# Minibinder designs against the zebrafish caspase a pyrin domain

The target is the pyrin domain of caspase a from Danio rerio.

Target sequence: HLQDALSNIGADNLRRFQSRLGDRKQEPRVRKSTIEKLKDEIDLVDLLVNTFTSDAVSVTVDILRGIKCNAVAE

Starting binder sequence: SNLVEAGKEAVVEARALIAEIEADAKKTGLSKKQLRRKYRKKIMRALTRLFKNLIILETTVTDTGSATKEEAEVISKMEEALNRLLSL

All structures and outcomes here come from computation, and none has been measured.

## Binder positions near the target's Asn13 and Arg16

The first design changes the binder's threonine 59 to isoleucine, threonine 62 to alanine and leucine 82 to glycine. The original residues touch the target's Asn13, Lys68 and Val57, respectively. Once these mutations are introduced, the predicted interaction stays about as strong, and the starting sequence remains the baseline. Ile59 extends to the target's Leu64 and Ile67, while Gly82 nearly loses Val57, so a gain in hydrophobic packing may be cancelling a loss.

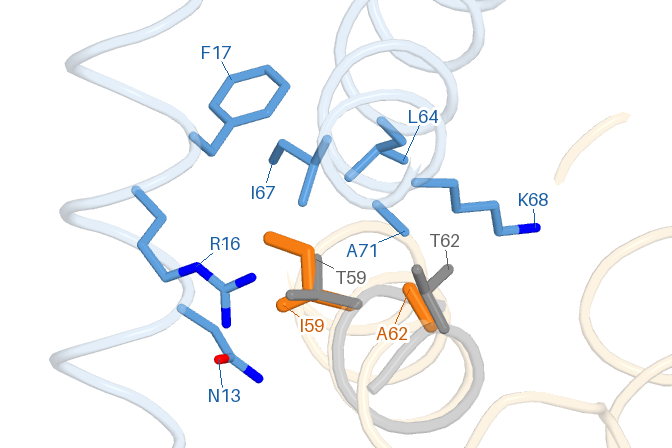
Threonine 59 to isoleucine and threonine 62 to alanine, with old side chains in gray, new ones in orange and target residues, including Asn13, Leu64, Ile67 and Lys68, in blue. In every panel, a dashed line is a polar contact in that particular model; the text counts only contacts that most of the models share.

The next design combines valine 11 to isoleucine, away from the interface, with aspartate 63 to serine, where the aspartate forms a salt bridge with the target's Arg16. This mutant should, by prediction, bind much as the baseline does. Neither new residue has a steady target contact, which suggests that this salt bridge contributes little.

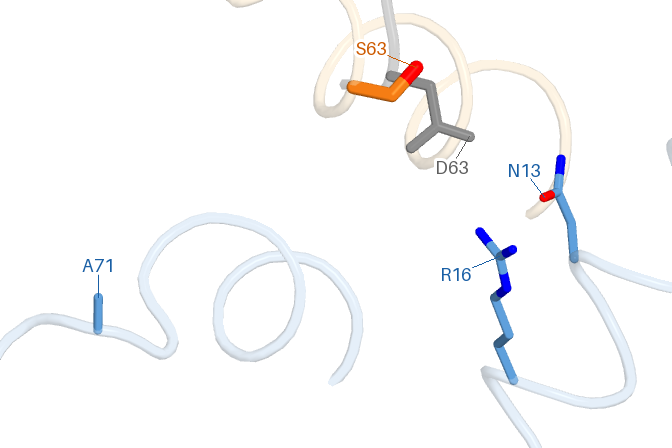
Aspartate 63 to serine, with the target's Asn13, Arg16 and Ala71.

## The middle of binder helix 2

Here the mutations are leucine 47 to isoleucine, isoleucine 56 to leucine and leucine 86 to valine. On the target, Leu47 grazes Val45 and Val49, Ile56 rests on Gly10 and makes a backbone hydrogen bond to Asn13, and Leu86 meets Val49. The modelled complex binds far less tightly than the baseline. The binder shifts, bringing Leu56 against the target's Leu2 and Leu6 and drawing its own Thr48 off the target's Ile42 and Val45. Side-chain shape probably matters on this face, though no single mutation can be blamed.

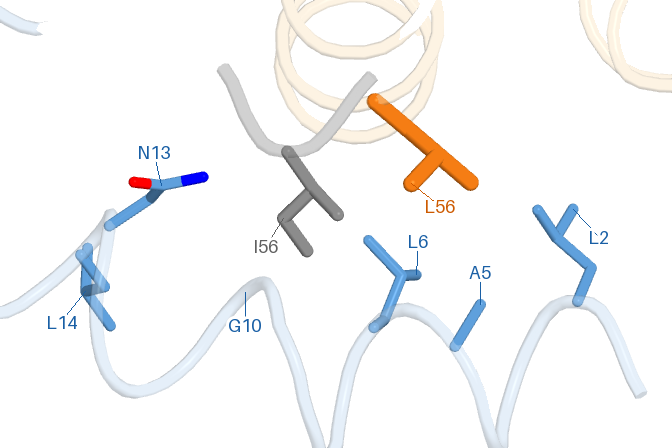
Isoleucine 56 to leucine, with target residues including Leu2, Leu6, Gly10 and Asn13.

Glycine 7 to alanine and alanine 19 to glutamate, both without steady target contacts, accompany isoleucine 56 to threonine, over the target's Gly10. The predicted binding verdict is steady. Thr56 gives up the packing against Gly10 but retains the backbone hydrogen bond to the target's Asn13. Threonine branches like isoleucine, which may make it an adequate substitute in this particular combination.

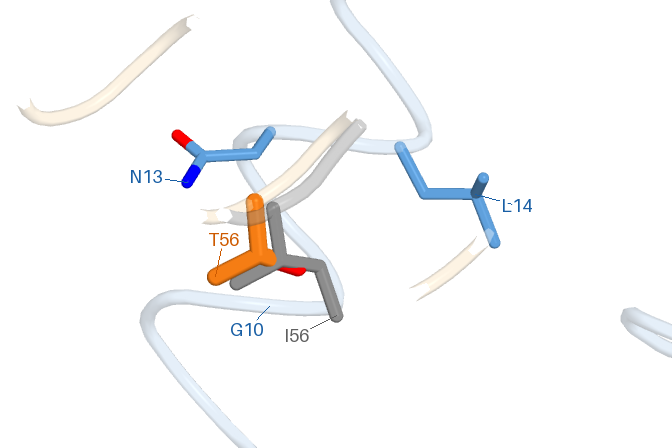
Isoleucine 56 to threonine, with the target's Gly10, Asn13 and Leu14.

Another design pairs isoleucine 56 to arginine, again at the target's Gly10, with glutamate 79 to leucine, on binder helix 3 against the target's Val57 and Val61. For this variant, the computed affinity declines. Arg56 forms a salt bridge with the target's Glu41 while the binder's Lys52 loses its own, and Leu79 keeps only Val61. The arginine may simply displace an existing charge partner.

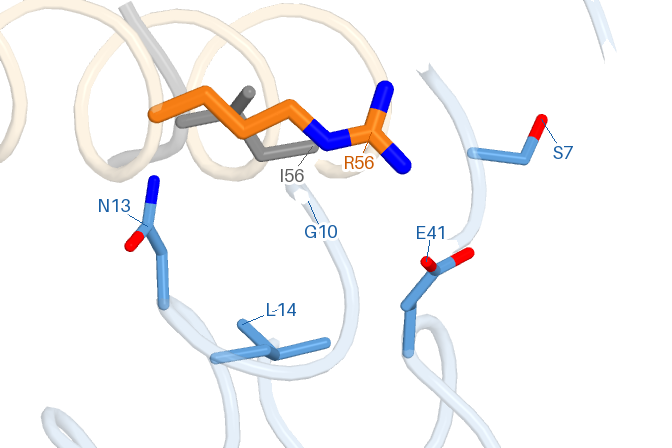
Isoleucine 56 to arginine, with target residues including Gly10, Asn13 and Glu41.

Leucine 47 to valine comes with lysine 52 to threonine. The leucine lightly brushes the target's Val45 and Val49, and the lysine lies against the target's Glu41, pairing with its charge. This variant's predicted affinity appears far lower than the baseline's. Val47 meets Val45 and Thr52 hydrogen bonds to Glu41, but the salt bridge goes, as do the binder's hydrogen bonds to the target's Asn13. The shorter side chains may seat helix 2 less well.

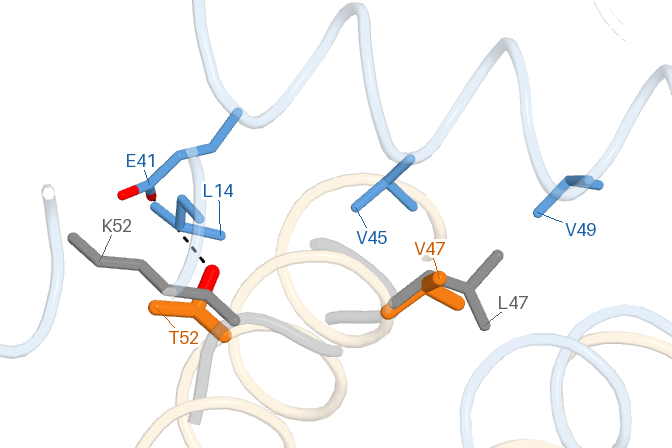
Lysine 52 to threonine and leucine 47 to valine, with the target's Leu14, Glu41, Val45 and Val49.

## The far end of binder helix 2 and the periphery

Threonine 59 to isoleucine and threonine 62 to alanine now appear by themselves, replacing residues that touch the target's Asn13 and Lys68. Once they are introduced, the modelled interaction strengthens, and this design becomes the baseline. Both contacts survive, and Ile59 also reaches the target's Leu64 and Ile67. Covering that nonpolar patch is the likely benefit, although Ala62 may contribute. The first design differs from this one only by glycine at binder position 82, so Leu82 evidently matters, perhaps for both packing and helix stability.

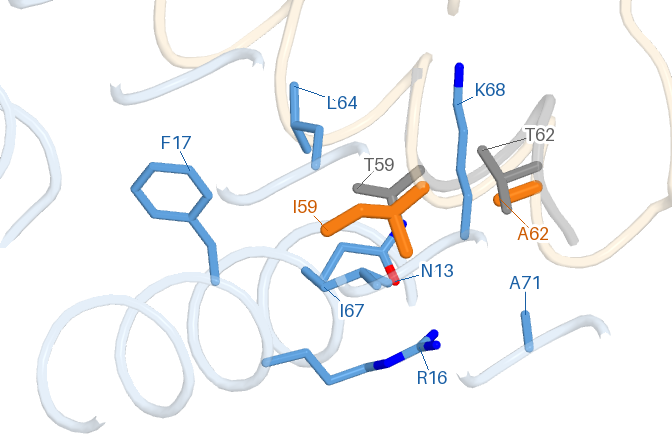
Threonine 59 to isoleucine and threonine 62 to alanine, with target residues including Asn13, Leu64, Ile67 and Lys68.

On this baseline come arginine 15 to glutamate, glutamate 58 to serine and aspartate 63 to glutamate. Arg15 has no steady target partner, Glu58 touches the target's Leu64 and pairs with its Lys68, and Asp63 pairs with its Arg16. The mutant is expected to bind slightly more avidly, and all three mutations carry forward. Ser58 keeps Leu64 without the salt bridge, while Glu63 still pairs with Arg16. These contacts do not clearly explain the small gain.

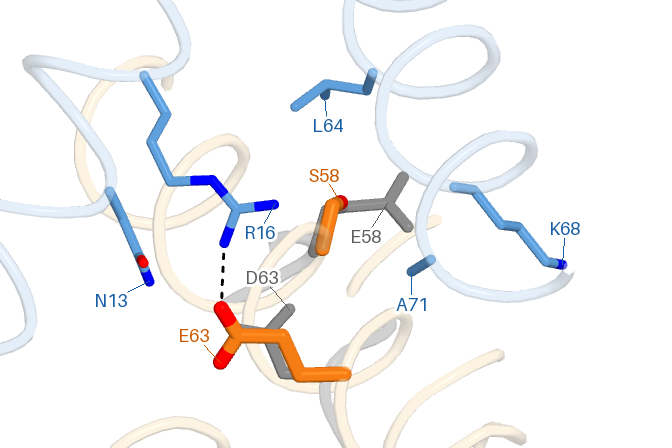
Aspartate 63 to glutamate and glutamate 58 to serine, with target residues including Arg16, Leu64 and Lys68.

On binder helix 3, lysine 69 to glutamate falls outside the interface, and glutamate 79 to isoleucine replaces a residue resting on the target's Val61. The predicted complex binds about as tightly as the baseline. Glu69 makes no steady contact and Ile79 meets the same valine, so a more hydrophobic side chain seems to offer little here.

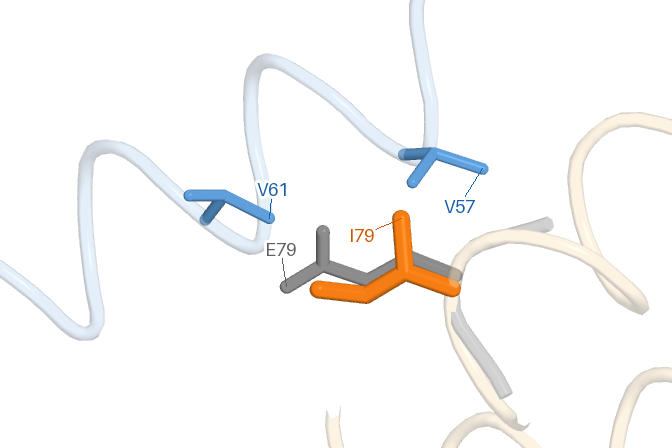
Glutamate 79 to isoleucine, with the target's Val57 and Val61.

The next design changes isoleucine 56 to threonine and isoleucine 59 to threonine. The former covers the target's Gly10 and Leu14, and the latter its Asn13, Leu64 and Ile67. The computed verdict is much weaker binding. Thr56 only skims Gly10 and Asn13, while Thr59 hydrogen bonds to Asn13 and keeps Ile67 but loses Leu64. The new polar contact probably cannot repay the lost hydrophobic burial.

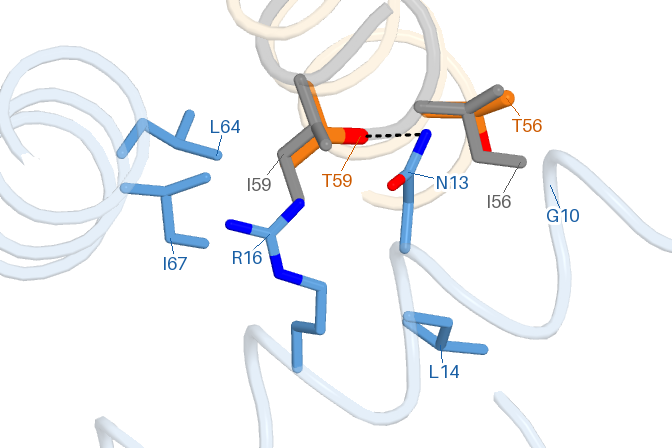
Isoleucine 59 to threonine and isoleucine 56 to threonine, with target residues including Gly10, Asn13, Leu14 and Leu64.

Alanine 6 to glutamate and arginine 36 to lysine alter binder positions with no lasting target contact. For this variant, the predicted affinity holds steady. Neither replacement engages the target, which likely accounts for the tolerance.

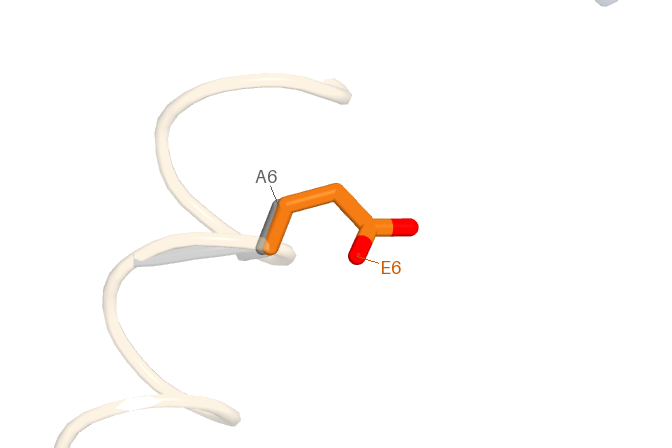
Alanine 6 to glutamate, with no target residue near enough to be drawn.

## Binder Phe51, Ile55 and their neighbours

One design combines phenylalanine 51 to leucine, isoleucine 56 to histidine and glutamate 79 to phenylalanine. Phe51 sits among the target's Val45, Leu48, Ala56, Val57 and Thr60, while Ile56 covers its Gly10 and Leu14 and Glu79 touches its Val61. Seemingly, the computed affinity is far lower than the baseline's. The binder cannot be placed reliably on the target, so contacts offer no explanation.

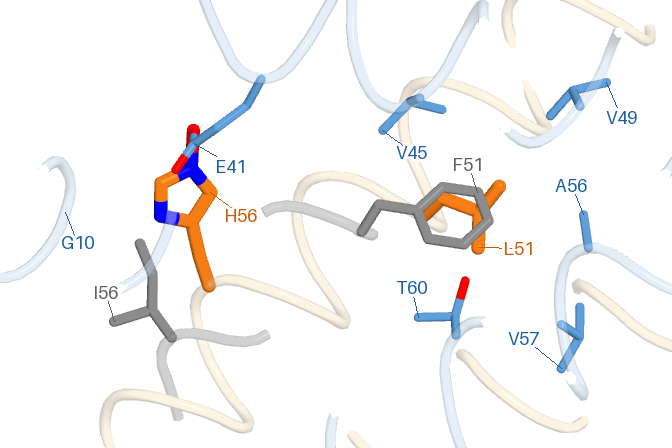
Phenylalanine 51 to leucine and isoleucine 56 to histidine, with target residues including Gly10, Val45, Ala56 and Val57.

Phenylalanine 51 to isoleucine, in that same target pocket, is paired with isoleucine 56 to aspartate, over the target's Gly10 and Leu14. Once both are introduced, the predicted interaction weakens. Ile51 reaches only the target's Val45, and Asp56 hydrogen bonds to its Asn13 without the former packing. Isoleucine is probably too small to replace the ring, and a carboxylate may suit the nonpolar surface poorly.

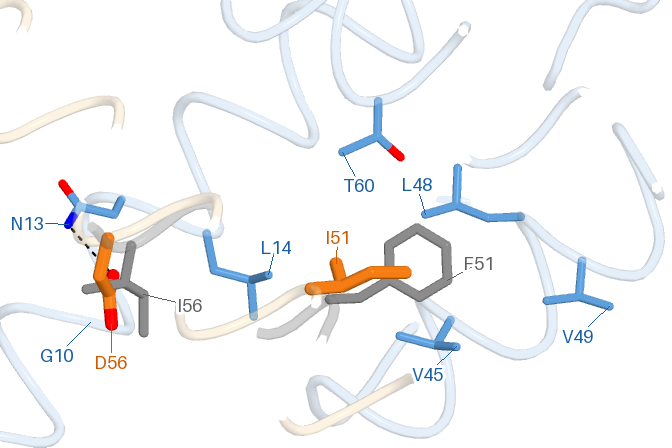
Phenylalanine 51 to isoleucine and isoleucine 56 to aspartate, with target residues including Asn13, Leu14, Val45 and Leu48.

The following design has isoleucine 59 to serine and threonine 60 to glutamine. Ile59 spans the target's Asn13, Leu64 and Ile67, and the binder's Thr60 hydrogen bonds to that asparagine. This mutant is expected to bind less avidly than the baseline. Ser59 retains only Asn13, and Gln60 trades the hydrogen bond for contact with the target's Ile9. Either loss could contribute.

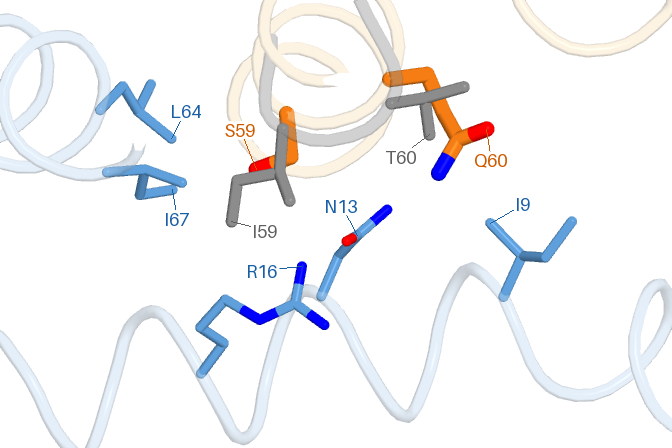
Isoleucine 59 to serine and threonine 60 to glutamine, with target residues including Ile9, Asn13, Leu64 and Ile67.

Isoleucine 56 to threonine, at the target's Gly10 and Leu14, now accompanies serine 58 to threonine, at its Leu64. The modelled complex binds less tightly than the baseline. Thr58 preserves its contact, but Thr56 hardly reaches the target, and the binder's Thr60 loses its hydrogen bond to the target's Asn13. Looser packing at position 56 is a plausible cause. Threonine's earlier tolerance there may reflect the different accompanying mutations, or a starting design in which Ile56 does not touch Leu14.

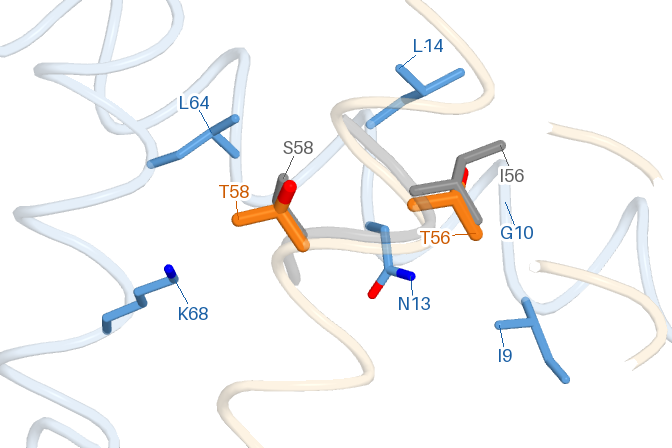
Isoleucine 56 to threonine and serine 58 to threonine, with target residues including Gly10, Asn13, Leu14 and Leu64.

Isoleucine 56 to leucine, over the same surface, joins asparagine 83 to valine, against the target's Val57. The verdict on predicted binding is that it worsens. Val83 keeps its contact, whereas Leu56 merely brushes the target's Gly10 and the binder's Ile55 comes off the target's Leu14. Leucine is about as hydrophobic as isoleucine, so its different branching may be the problem.

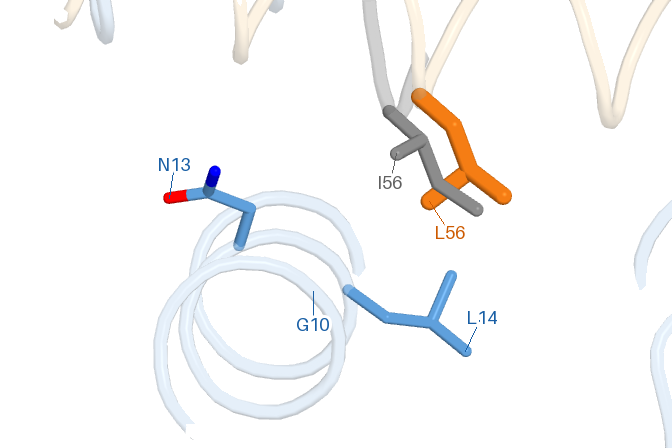
Isoleucine 56 to leucine, with the target's Gly10, Asn13 and Leu14.

Methionine 44 to tyrosine and isoleucine 55 to tryptophan come next. Met44 lies against the target's Asp46, and Ile55 against its Leu14 and Phe17. For this variant, the modelled affinity declines sharply. Tyr44 adds a hydrogen bond to Asp46 and Trp55 also reaches the target's Leu44 and Leu64, but the binder's Phe51 loses the target's Leu48 and Ala56. The larger rings may prop helix 2 out of its seat despite their new contacts.

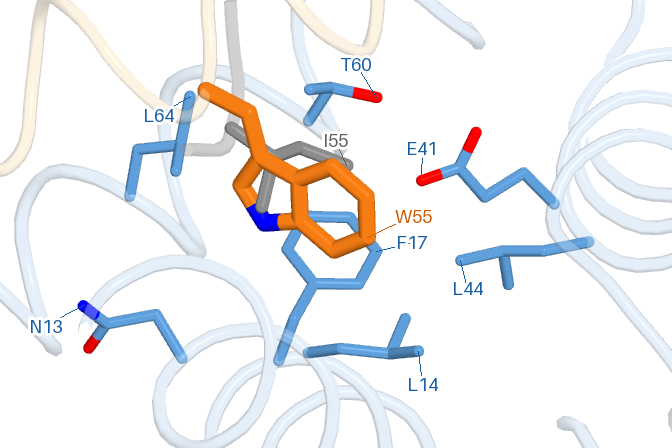
Isoleucine 55 to tryptophan, with target residues including Leu14, Phe17, Leu44 and Leu64.

## The rim beside the target's Arg16

Glutamate 63 to aspartate shortens the binder residue paired with the target's Arg16, and threonine 64 to alanine replaces one with no steady target contact. The predicted affinity seems slightly higher, and this design becomes the baseline. Asp63 keeps the salt bridge and Ala64 stays clear of the target, so the contacts leave the gain unexplained. Alanine's preference for helices may help.

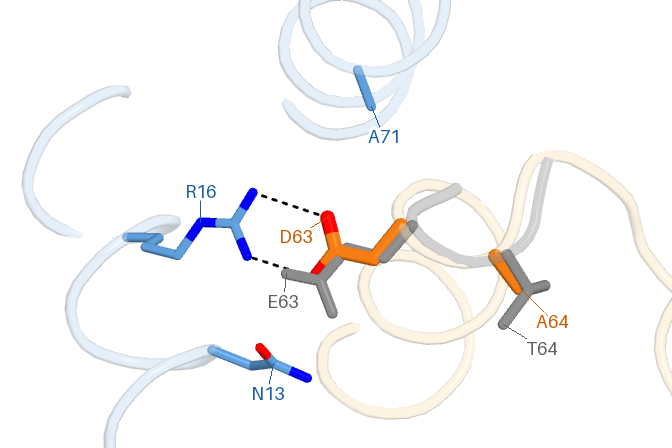
Glutamate 63 to aspartate and threonine 64 to alanine, with the target's Asn13, Arg16 and Ala71.

## The interface as a whole

That design is the best of the series and is predicted to bind far better than the start. Its net mutations are arginine 15 to glutamate, glutamate 58 to serine, threonine 59 to isoleucine, threonine 62 to alanine and threonine 64 to alanine.

Final binder sequence: SNLVEAGKEAVVEAEALIAEIEADAKKTGLSKKQLRRKYRKKIMRALTRLFKNLIILSITVADAGSATKEEAEVISKMEEALNRLLSL

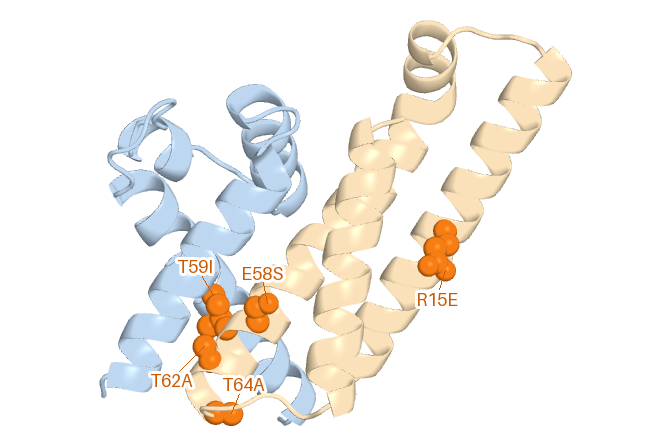
The final complex, with the target in pale blue, the binder in pale orange and side chains that differ from the start as orange spheres.

The predictions favor a closely fitted hydrophobic face on binder helix 2. It offers Phe51 to the target pocket around Val45, Leu48 and Val57, Ile55 to the target's Leu14 and Phe17, Ile56 to its Gly10 and Leu14, and Ile59 to its Leu64 and Ile67. From helix 3, Leu82 covers the target's Val57. The favored designs also keep the binder's positive Lys52 beside the target's Glu41, and its Thr60 hydrogen bonded to the target's Asn13. Small residues suffice at binder positions 58, 62 and 64, and the salt bridge from position 63 appears dispensable.

The predictions disfavor glycine at binder position 82. They also generally disfavor designs with smaller residues at 51 or 52, bulky rings at 44 and 55, polar residues at 59, or replacements for Leu47 or Ile56, although these mutations appear only in combinations and their individual costs remain uncertain.